# Designing a minibinder against a DUF1569 protein

The target is a DUF1569 domain-containing protein from a Flavobacteriales bacterium. Its site is a helical stretch rich in aromatic and aliphatic side chains, flanked by loops.

Target sequence: MRTLLQPSDYEYVLTRLNALKGSQTRLWGTMTVGQMLQHCRRQVEMALGEIPTKPMFPRPIQWLSKITFGYYIPWSKNLVTAPEMVAKDDVAFDAEHEQLISIISKFMESDEFHPHPIFGHLTKEDWGLIIYKHLDHHLRQFGT

Starting binder, with 64 residues and three helices: MFLADFIDSLSEDGREAVIRALMRLKLKLFEHYYRDRKKKGDIDDETMAIMYAFYEELKEALRN

Folding the sequences together gives this model.
């Protein structure tokens, strides 16, 4: 499985992020590229406890979600997201691009993490897998 | 995690069978939770719609 904690996977994600343009168009869904970057930034903020979250499901459902969709199951093109991660505003591409790269770097340096609303308690290793999978999904959404 | 290590040690067919069984268990638990929340009416319509969308995604993942 690919993870942000593997240097080659981390560099692959950065290369793809740096290939994005503010004019980039989506292959599916409804977000602009700026909104997609904000959406991804909010997930990393969630991992670091920088936005408030609450559990969406009881712990048994969260654990099953982690084992299945967190680890093994490919995400569908129209996967729904937790309310906390929904992009809400018109966003500047350059600002969100810079902020996303910055907060990914902050994640790599951090030792303290917070629960995911859907997947529950996650270690750094779990978050590394989930954040990679989320970034990869949305980068593919935008053709990179 | 012990369960992930066990799953990774299985054959491809064994791993697929275990993951599908866990998804079916998740589906059953989700159905009971969704029905219970709907009956109580203690969750707003927007959140209930998101929960229903997750239920549909899980059903689609189990198709095939």
């Amino acid at each position: 499985m690919r993870t942000l904690l593997q240097p080659s996977d981390y560099e692959y994600v950065l290369t793809r992020l740096n290939a994005l343009k503010g004019s980039q168009t989506r292959l599916w869904g409804t977000m602009t590229v700026g909104q997609m970057l904000q959406h991804c930034r909010r997930q990393v903020e969630m991992a670091l406890g920088e936005i408030p979250t609450k559990p969406m499901f009881p712990r048994p459902i969260q654990w099953l979600s982690k084992i299945t969709f967190g680890y093994y199951i490919p995400w569908s093109k129209n996967l729904v997201t937790a309310p906390e991660m929904v992009a809400k505003d018109d966003v500047a591409f350059d600002a969100e691009h810079e902020q996303l790269i910055s907060i990914i770097s902050k994640f790599m340096e951090s030792d303290e993490f917070h629960p995911h609303p859907i997947f529950g308690h996650l270690t750094k290793e779990d978050w590394g897998l989930i954040i990679y999978k989320h970034l990869d999904h949305h980068l593919r959404q935008f053709g990179t | 995690m012990f369960l992930a290590d066990f799953i990774d040690s299985l054959s491809e067919d064994g791993r697929e069978a275990v993951i599908r069984a866990l998804m079916r268990l998740k589906l059953k638990l989700f159905e009971h939770y969704y029905r219970d929340r709907k009956k109580k009416g203690d969750i707003d319509d927007e959140t209930m719609a998101i929960m229903y969308a997750f239920y549909e995604e899980l059903k689609e993942a189990l198709r095939n």

The site centres on target residues P60 to Y72, with M56 and F57 in the preceding loop and I73, S76 and V80 in the following one. Every structure and binding outcome here comes from computational prediction, and none has been measured. Each trial mutates the best binder so far, called the template, which is replaced only when a variant improves on it.

## Trial 1: L3F and M23S

Binder L3, in helix 1, rests against target W63 and I67, while binder M23, in helix 2, meets target T68 and I73. Is the L3F and M23S variant an improvement over the starting design?

No, it is a predicted step backward, with no reliable binding pose. Serine may be too small and polar for its patch, or phenylalanine too bulky, but the effects cannot be separated.

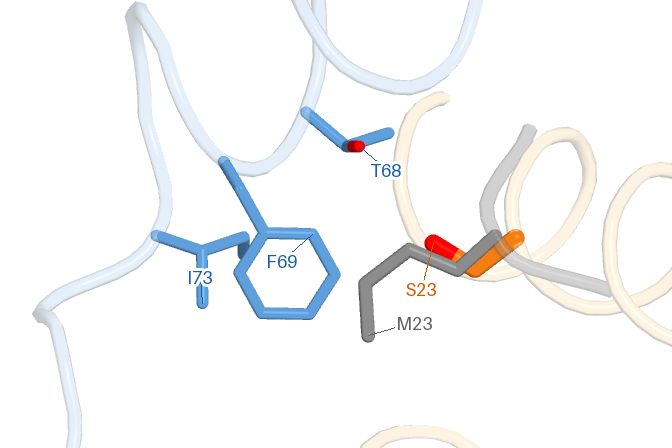
M23S, overlaid on the earlier pose near target T68, F69 and I73, with the old side chain gray, the new one orange and target residues blue. Here and below, any dashes link polar atoms that lie close in one sampled model; the text goes by what most predictions agree on, which may be fewer bonds.

## Trial 2: L25R and M51V

Binder L25 touches target L64, and binder M51 touches target F57. Does a variant with L25R and M51V bind at least as well as the template?

No, it is predicted to fall short, and its placement is uncertain. A charge beside a hydrophobic partner could be responsible, as could valine's shorter reach and poorer fit to a helix.

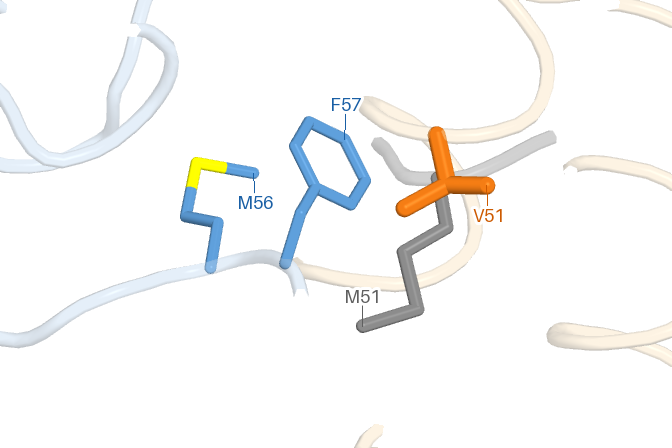
M51V beside target M56 and F57.

## Trial 3: I7R and I50M

Binder I7 leans on target Y72, and binder I50 on target M56 and P83. Is binding tighter or looser after I7R and I50M?

Neither, really, according to the prediction. The pose shifts, the arginine finds no steady partner, and the methionine lies against target T81, A82 and P83. Binder D8 and R15 lose target Y72 while binder I19 gains target Y71, so gains may offset losses.

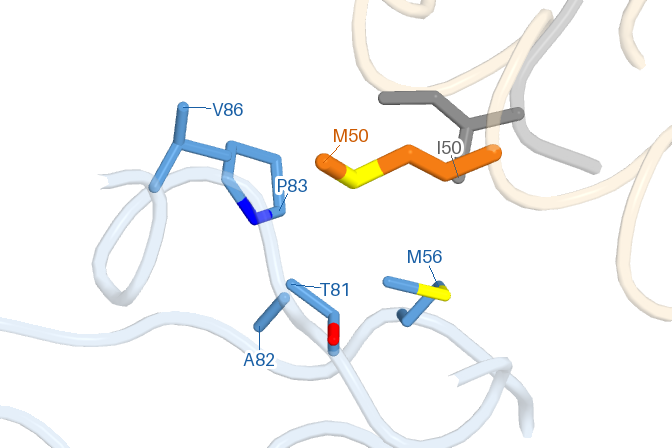
I50M among target M56, T81, A82, P83 and V86.

## Trial 4: I7V and L29M

Binder I7 contacts target Y72, and binder L29, in helix 2, contacts target I61. With I7V and L29M, does the binder become less sticky?

No, it is modelled as about equally sticky. Valine loses steady contact with target Y72, as do binder D8 and R15, while methionine keeps target I61 and adds P60. That flexible hydrophobic chain may help compensate, along with new contacts from binder I19 to target T68 and Y71.

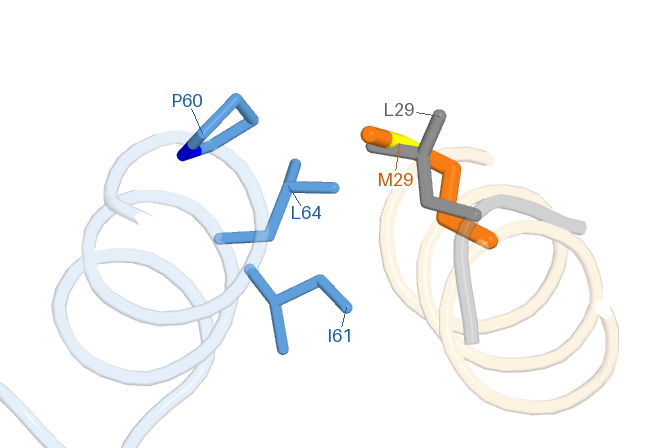
L29M near target P60, I61 and L64.

## Trial 5: L29E

The template still has L29 against target I61. If the binder carried L29E, would its binding get stronger?

No, it is expected to weaken greatly, and no dependable pose emerges. Covering an isoleucine with glutamate probably strips water from the carboxylate without offering it a polar partner.

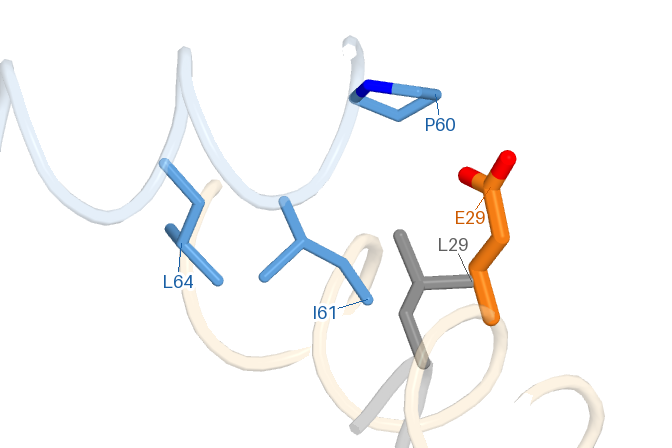
L29E near target P60, I61 and L64.

## Trial 6: A4I

Binder A4, in helix 1, touches target Y71 and makes a backbone hydrogen bond to target Y72. Is the effect of A4I on affinity positive, negative or null?

The predicted effect is strongly positive. Isoleucine keeps those interactions and also packs against target I67 and Y72, probably filling hydrophobic space that alanine leaves open. A4I joins the template.

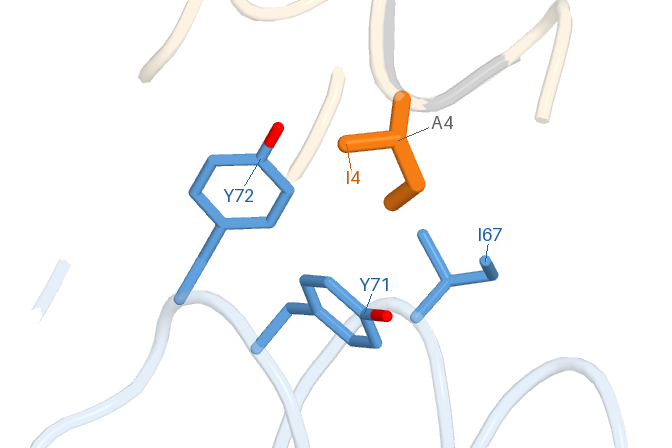
A4I beside target I67, Y71 and Y72.

## Trial 7: L3W and K26Y

Binder L3 meets target W63 and I67. Binder K26 lies along target L64 and S65, hydrogen bonding to the serine. Do L3W and K26Y improve on the template?

No, predicted binding is on par. Tryptophan touches only target W63, whereas tyrosine preserves lysine's contacts, including the hydrogen bond, and adds target T68 and F69. The extra packing may be cancelled by losses, which include contact from binder M51 and F54 to target M56.

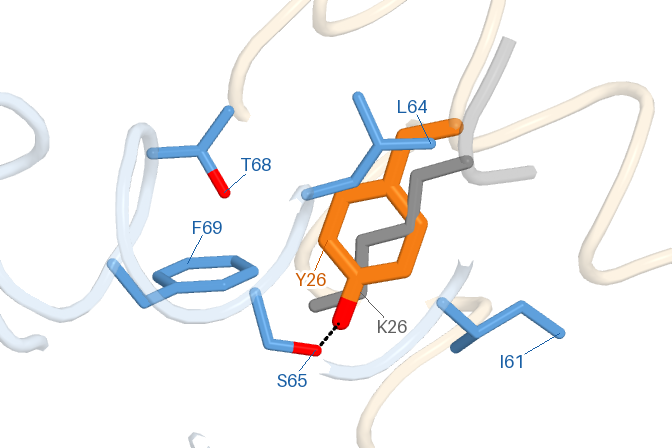
K26Y among target I61, L64, S65, T68 and F69.

## Trial 8: L25A and L29I

Binder L25 and L29, a turn apart in helix 2, cover target L64 and I61 respectively. Does the L25A and L29I variant clear the bar set by the template?

No, its computed binding falls far short. Isoleucine still reaches target I61, but alanine has no steady contact. Reduced cover of target L64 is a plausible cause, although isoleucine's branching near the backbone could also contribute.

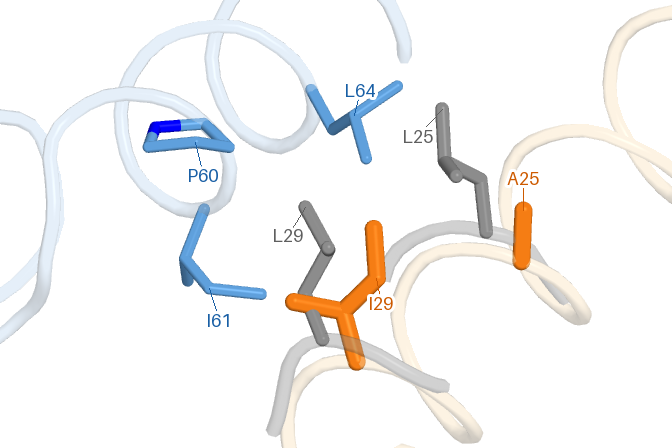
L29I and L25A near target P60, I61 and L64.

## Trial 9: K26L

Binder K26 offers packing to target L64 and S65 and a hydrogen bond to the latter. Is binding tighter or looser after K26L?

It is predicted to be much looser. Leucine touches target L64, S65 and T68, but its side chain cannot hydrogen bond. The pose shifts, and binder I4 and R15 lose their packing on target Y72. Leaving the serine's hydroxyl without a partner may be the cost.

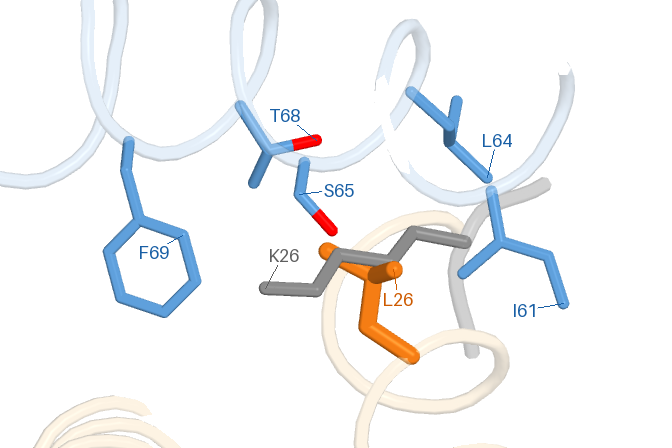
K26L among target I61, L64, S65, T68 and F69.

## Trial 10: L29E

Binder L29 still sits against target I61, now in a template containing A4I. Does L29E make this binder less sticky?

Yes, far less sticky in the prediction, and again without a trustworthy pose. Better packing in helix 1 apparently cannot make up for a charge at this hydrophobic contact.

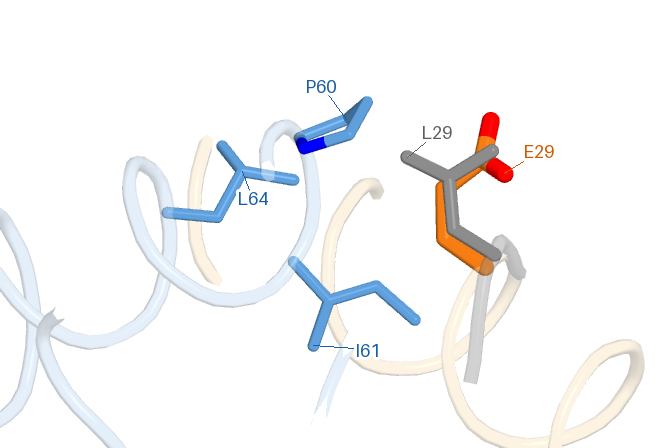
L29E beside target P60, I61 and L64.

## Trial 11: L3I

Binder L3 lies against target W63 and I67. If the binder carried L3I, would it bind more strongly?

Yes, it is predicted to. Isoleucine has the same partners, and binder M51 loses touch with target M56, so the contacts do not explain the gain. A subtly better shape is possible. L3I is carried forward with A4I.

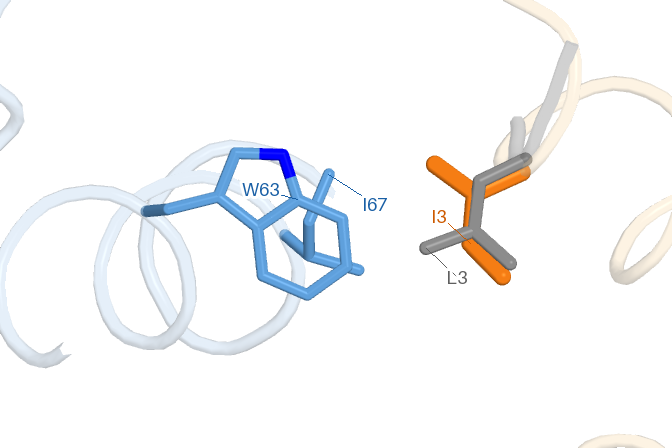
L3I beside target W63 and I67.

## Trial 12: M51F

Binder M51, in helix 3, rests on target F57. Is the effect of M51F on affinity positive, negative or null?

The computed effect is strongly negative. Phenylalanine touches both target M56 and F57, but binder E57 loses its hydrogen bond to target S76. A rigid ring may disturb the seating of helix 3 where flexible methionine can adapt.

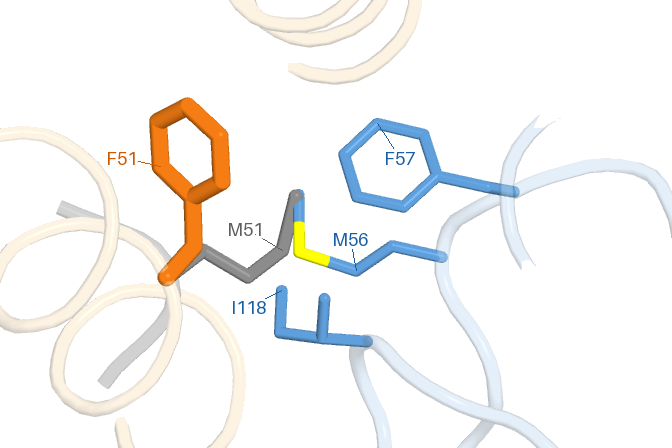
M51F near target M56, F57 and I118, with the old binder overlaid on the new pose.

## Trial 13: L25I

Binder L25 packs against target L64. Is L25I an improvement over the template?

No, modelled binding is about level. Isoleucine only grazes target L64, while binder M23 gains target F69. Keeping a hydrophobic side chain of the same size may be enough here.

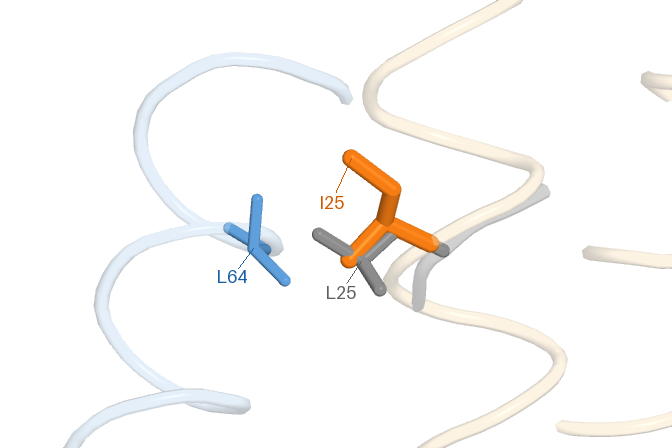
L25I beside target L64.

## Trial 14: I4V

Binder I4 contacts target I67, Y71 and Y72, with a backbone hydrogen bond to the last. Is the I4V variant at least as good as the template?

Yes, it is predicted to match it. Valine retains only the packing on target Y71 and the backbone bond, while binder M1 also reaches that tyrosine. Valine's contacts resemble alanine's, so they do not explain the tie, though its branched shape may fill the space better. The template keeps I4.

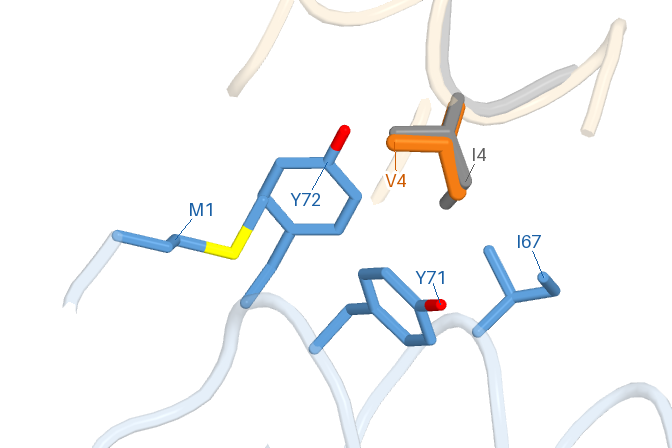
I4V among target M1, I67, Y71 and Y72.

## Trial 15: K26L and F54Y

Binder K26 touches target L64 and hydrogen bonds to target S65. Binder F54, in helix 3, sits among target M56, F57, V80 and I118. Is binding tighter or looser after K26L and F54Y together?

Tighter, the prediction says. Leucine packs against target I61, L64 and F69, while tyrosine contacts target F57, F69 and V80 and hydrogen bonds to target S65. Since K26L alone fares badly on an earlier template, tyrosine probably takes over lysine's polar role and lets leucine fit. F54Y is not tested alone, and both mutations enter the template.

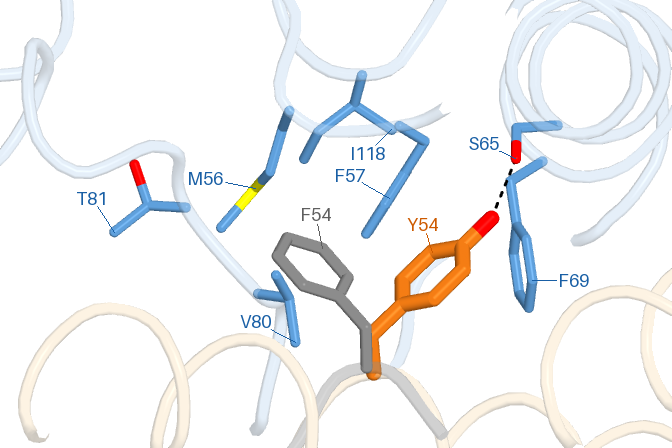
F54Y among target residues including F57, S65, F69 and V80.

## Trial 16: M1D

Binder M1, just ahead of helix 1, lies on target K66 and I67. Does M1D make the binder less sticky?

Yes, it is modelled as much less sticky. The pose shifts, aspartate merely brushes target W63, binder I3 loses target I67, and binder I4 loses target Y72. Although a lysine is nearby, the position seems to need methionine's nonpolar reach more than a negative charge.

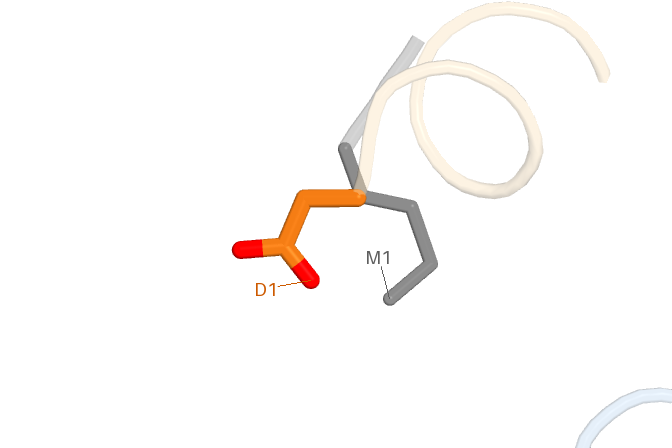
M1D, with the old binder overlaid on the new pose and no target residue close enough to draw.

## Trial 17: L22H

Binder L22, in helix 2, meets target L64. If the binder carried L22H, would binding strengthen?

No, it is expected to weaken sharply. Histidine touches target L64 and Y72, but the binder moves, losing contacts from its M1 and I3 and the backbone bond from its I4. The polar ring may suit this hydrophobic surface poorly and unseat helix 1.

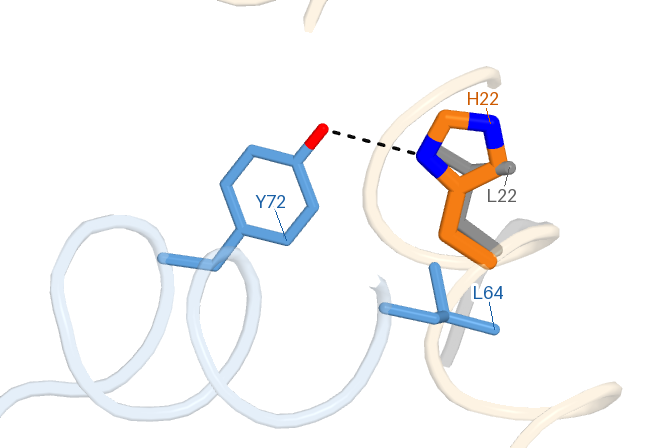
L22H near target L64 and Y72, with the old binder overlaid on the new pose.

## Trial 18: M23Q

Binder M23 now nestles against target T68, F69 and I73. Is the effect of M23Q on affinity positive, negative or null?

It is predicted to be strongly negative. Glutamine makes only glancing contact with target T68, Y72 and I73. Its length resembles methionine's, so the polar amide is the likely problem.

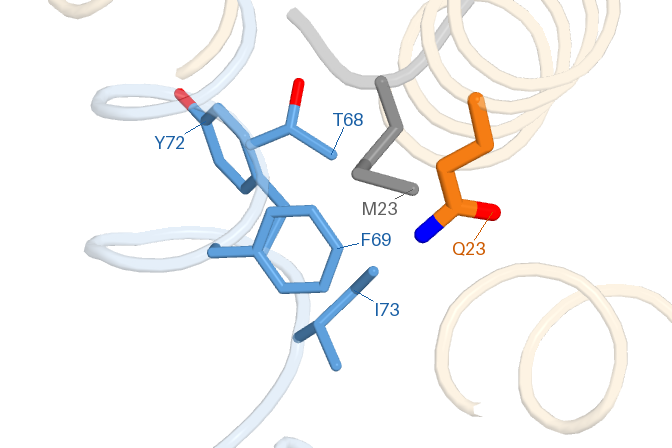
M23Q among target T68, F69, Y72 and I73.

## Trial 19: D8Y

Binder D8, in helix 1, hydrogen bonds to target Y72. Is D8Y an improvement over the template?

No, it is a large predicted step backward. The new ring scarcely reaches target Y72, and binder M1, I3 and I4 all lose interactions. The aspartate's bond also disappears in trials 3 and 4 without a net penalty, so disruption by the bulky ring seems a likelier cause than that loss alone.

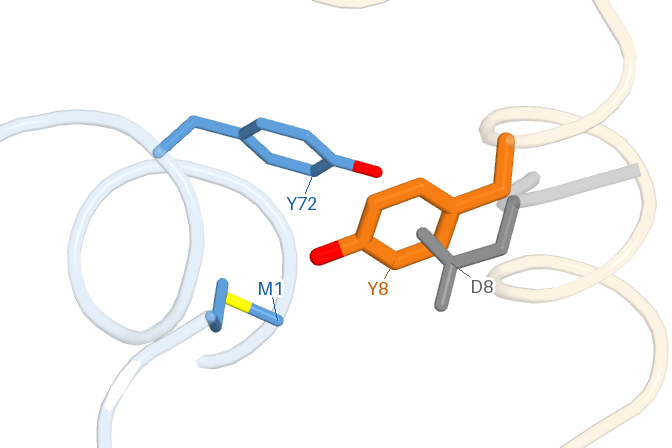
D8Y near target M1 and Y72.

## The resulting design

The best design is the trial 15 variant, carrying L3I, A4I, K26L and F54Y. It has a confidently modelled interface and is predicted to bind far better than the start.

Final sequence: MFIIDFIDSLSEDGREAVIRALMRLLLKLFEHYYRDRKKKGDIDDETMAIMYAYYEELKEALRN

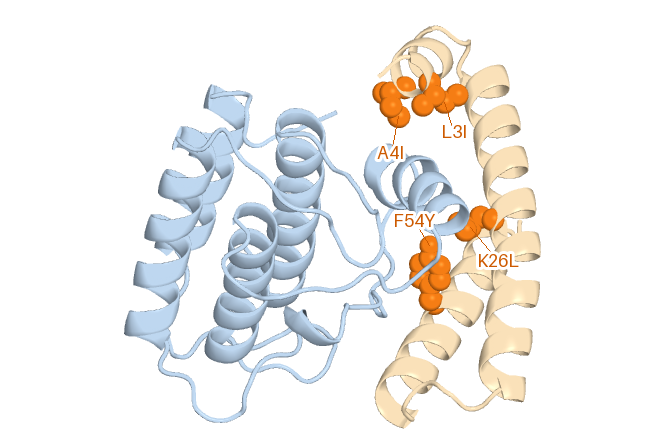
The final complex, with the target pale blue, the binder pale orange and side chains that differ from the start as orange spheres.

## What this target wants from a binder

The predictions favor well-fitted hydrophobic side chains along the target's helical stretch. Against target W63, I67, Y71 and Y72, they favor methionine at binder position 1, isoleucine at 3, and isoleucine or valine at 4, with aspartate kept at 8. In helix 2, binder L22, M23, L25, L26 and L29 cover target I61, L64, T68, F69 and I73. Binder F30 and Y33 add aromatic packing on target F57, though neither is varied.

Target S65 appears to need a hydrogen bond partner, either lysine or tyrosine at binder position 26 or, in the best design, tyrosine at 54 paired with leucine at 26.

The predictions disfavor negative charge at binder positions 1 and 29, polar replacements at 22 and 23, bulky rings at 8 and 51, and possibly a small side chain at 25. Touching more target residues is not enough in itself, especially when it costs a hydrogen bond or loosens helix 1.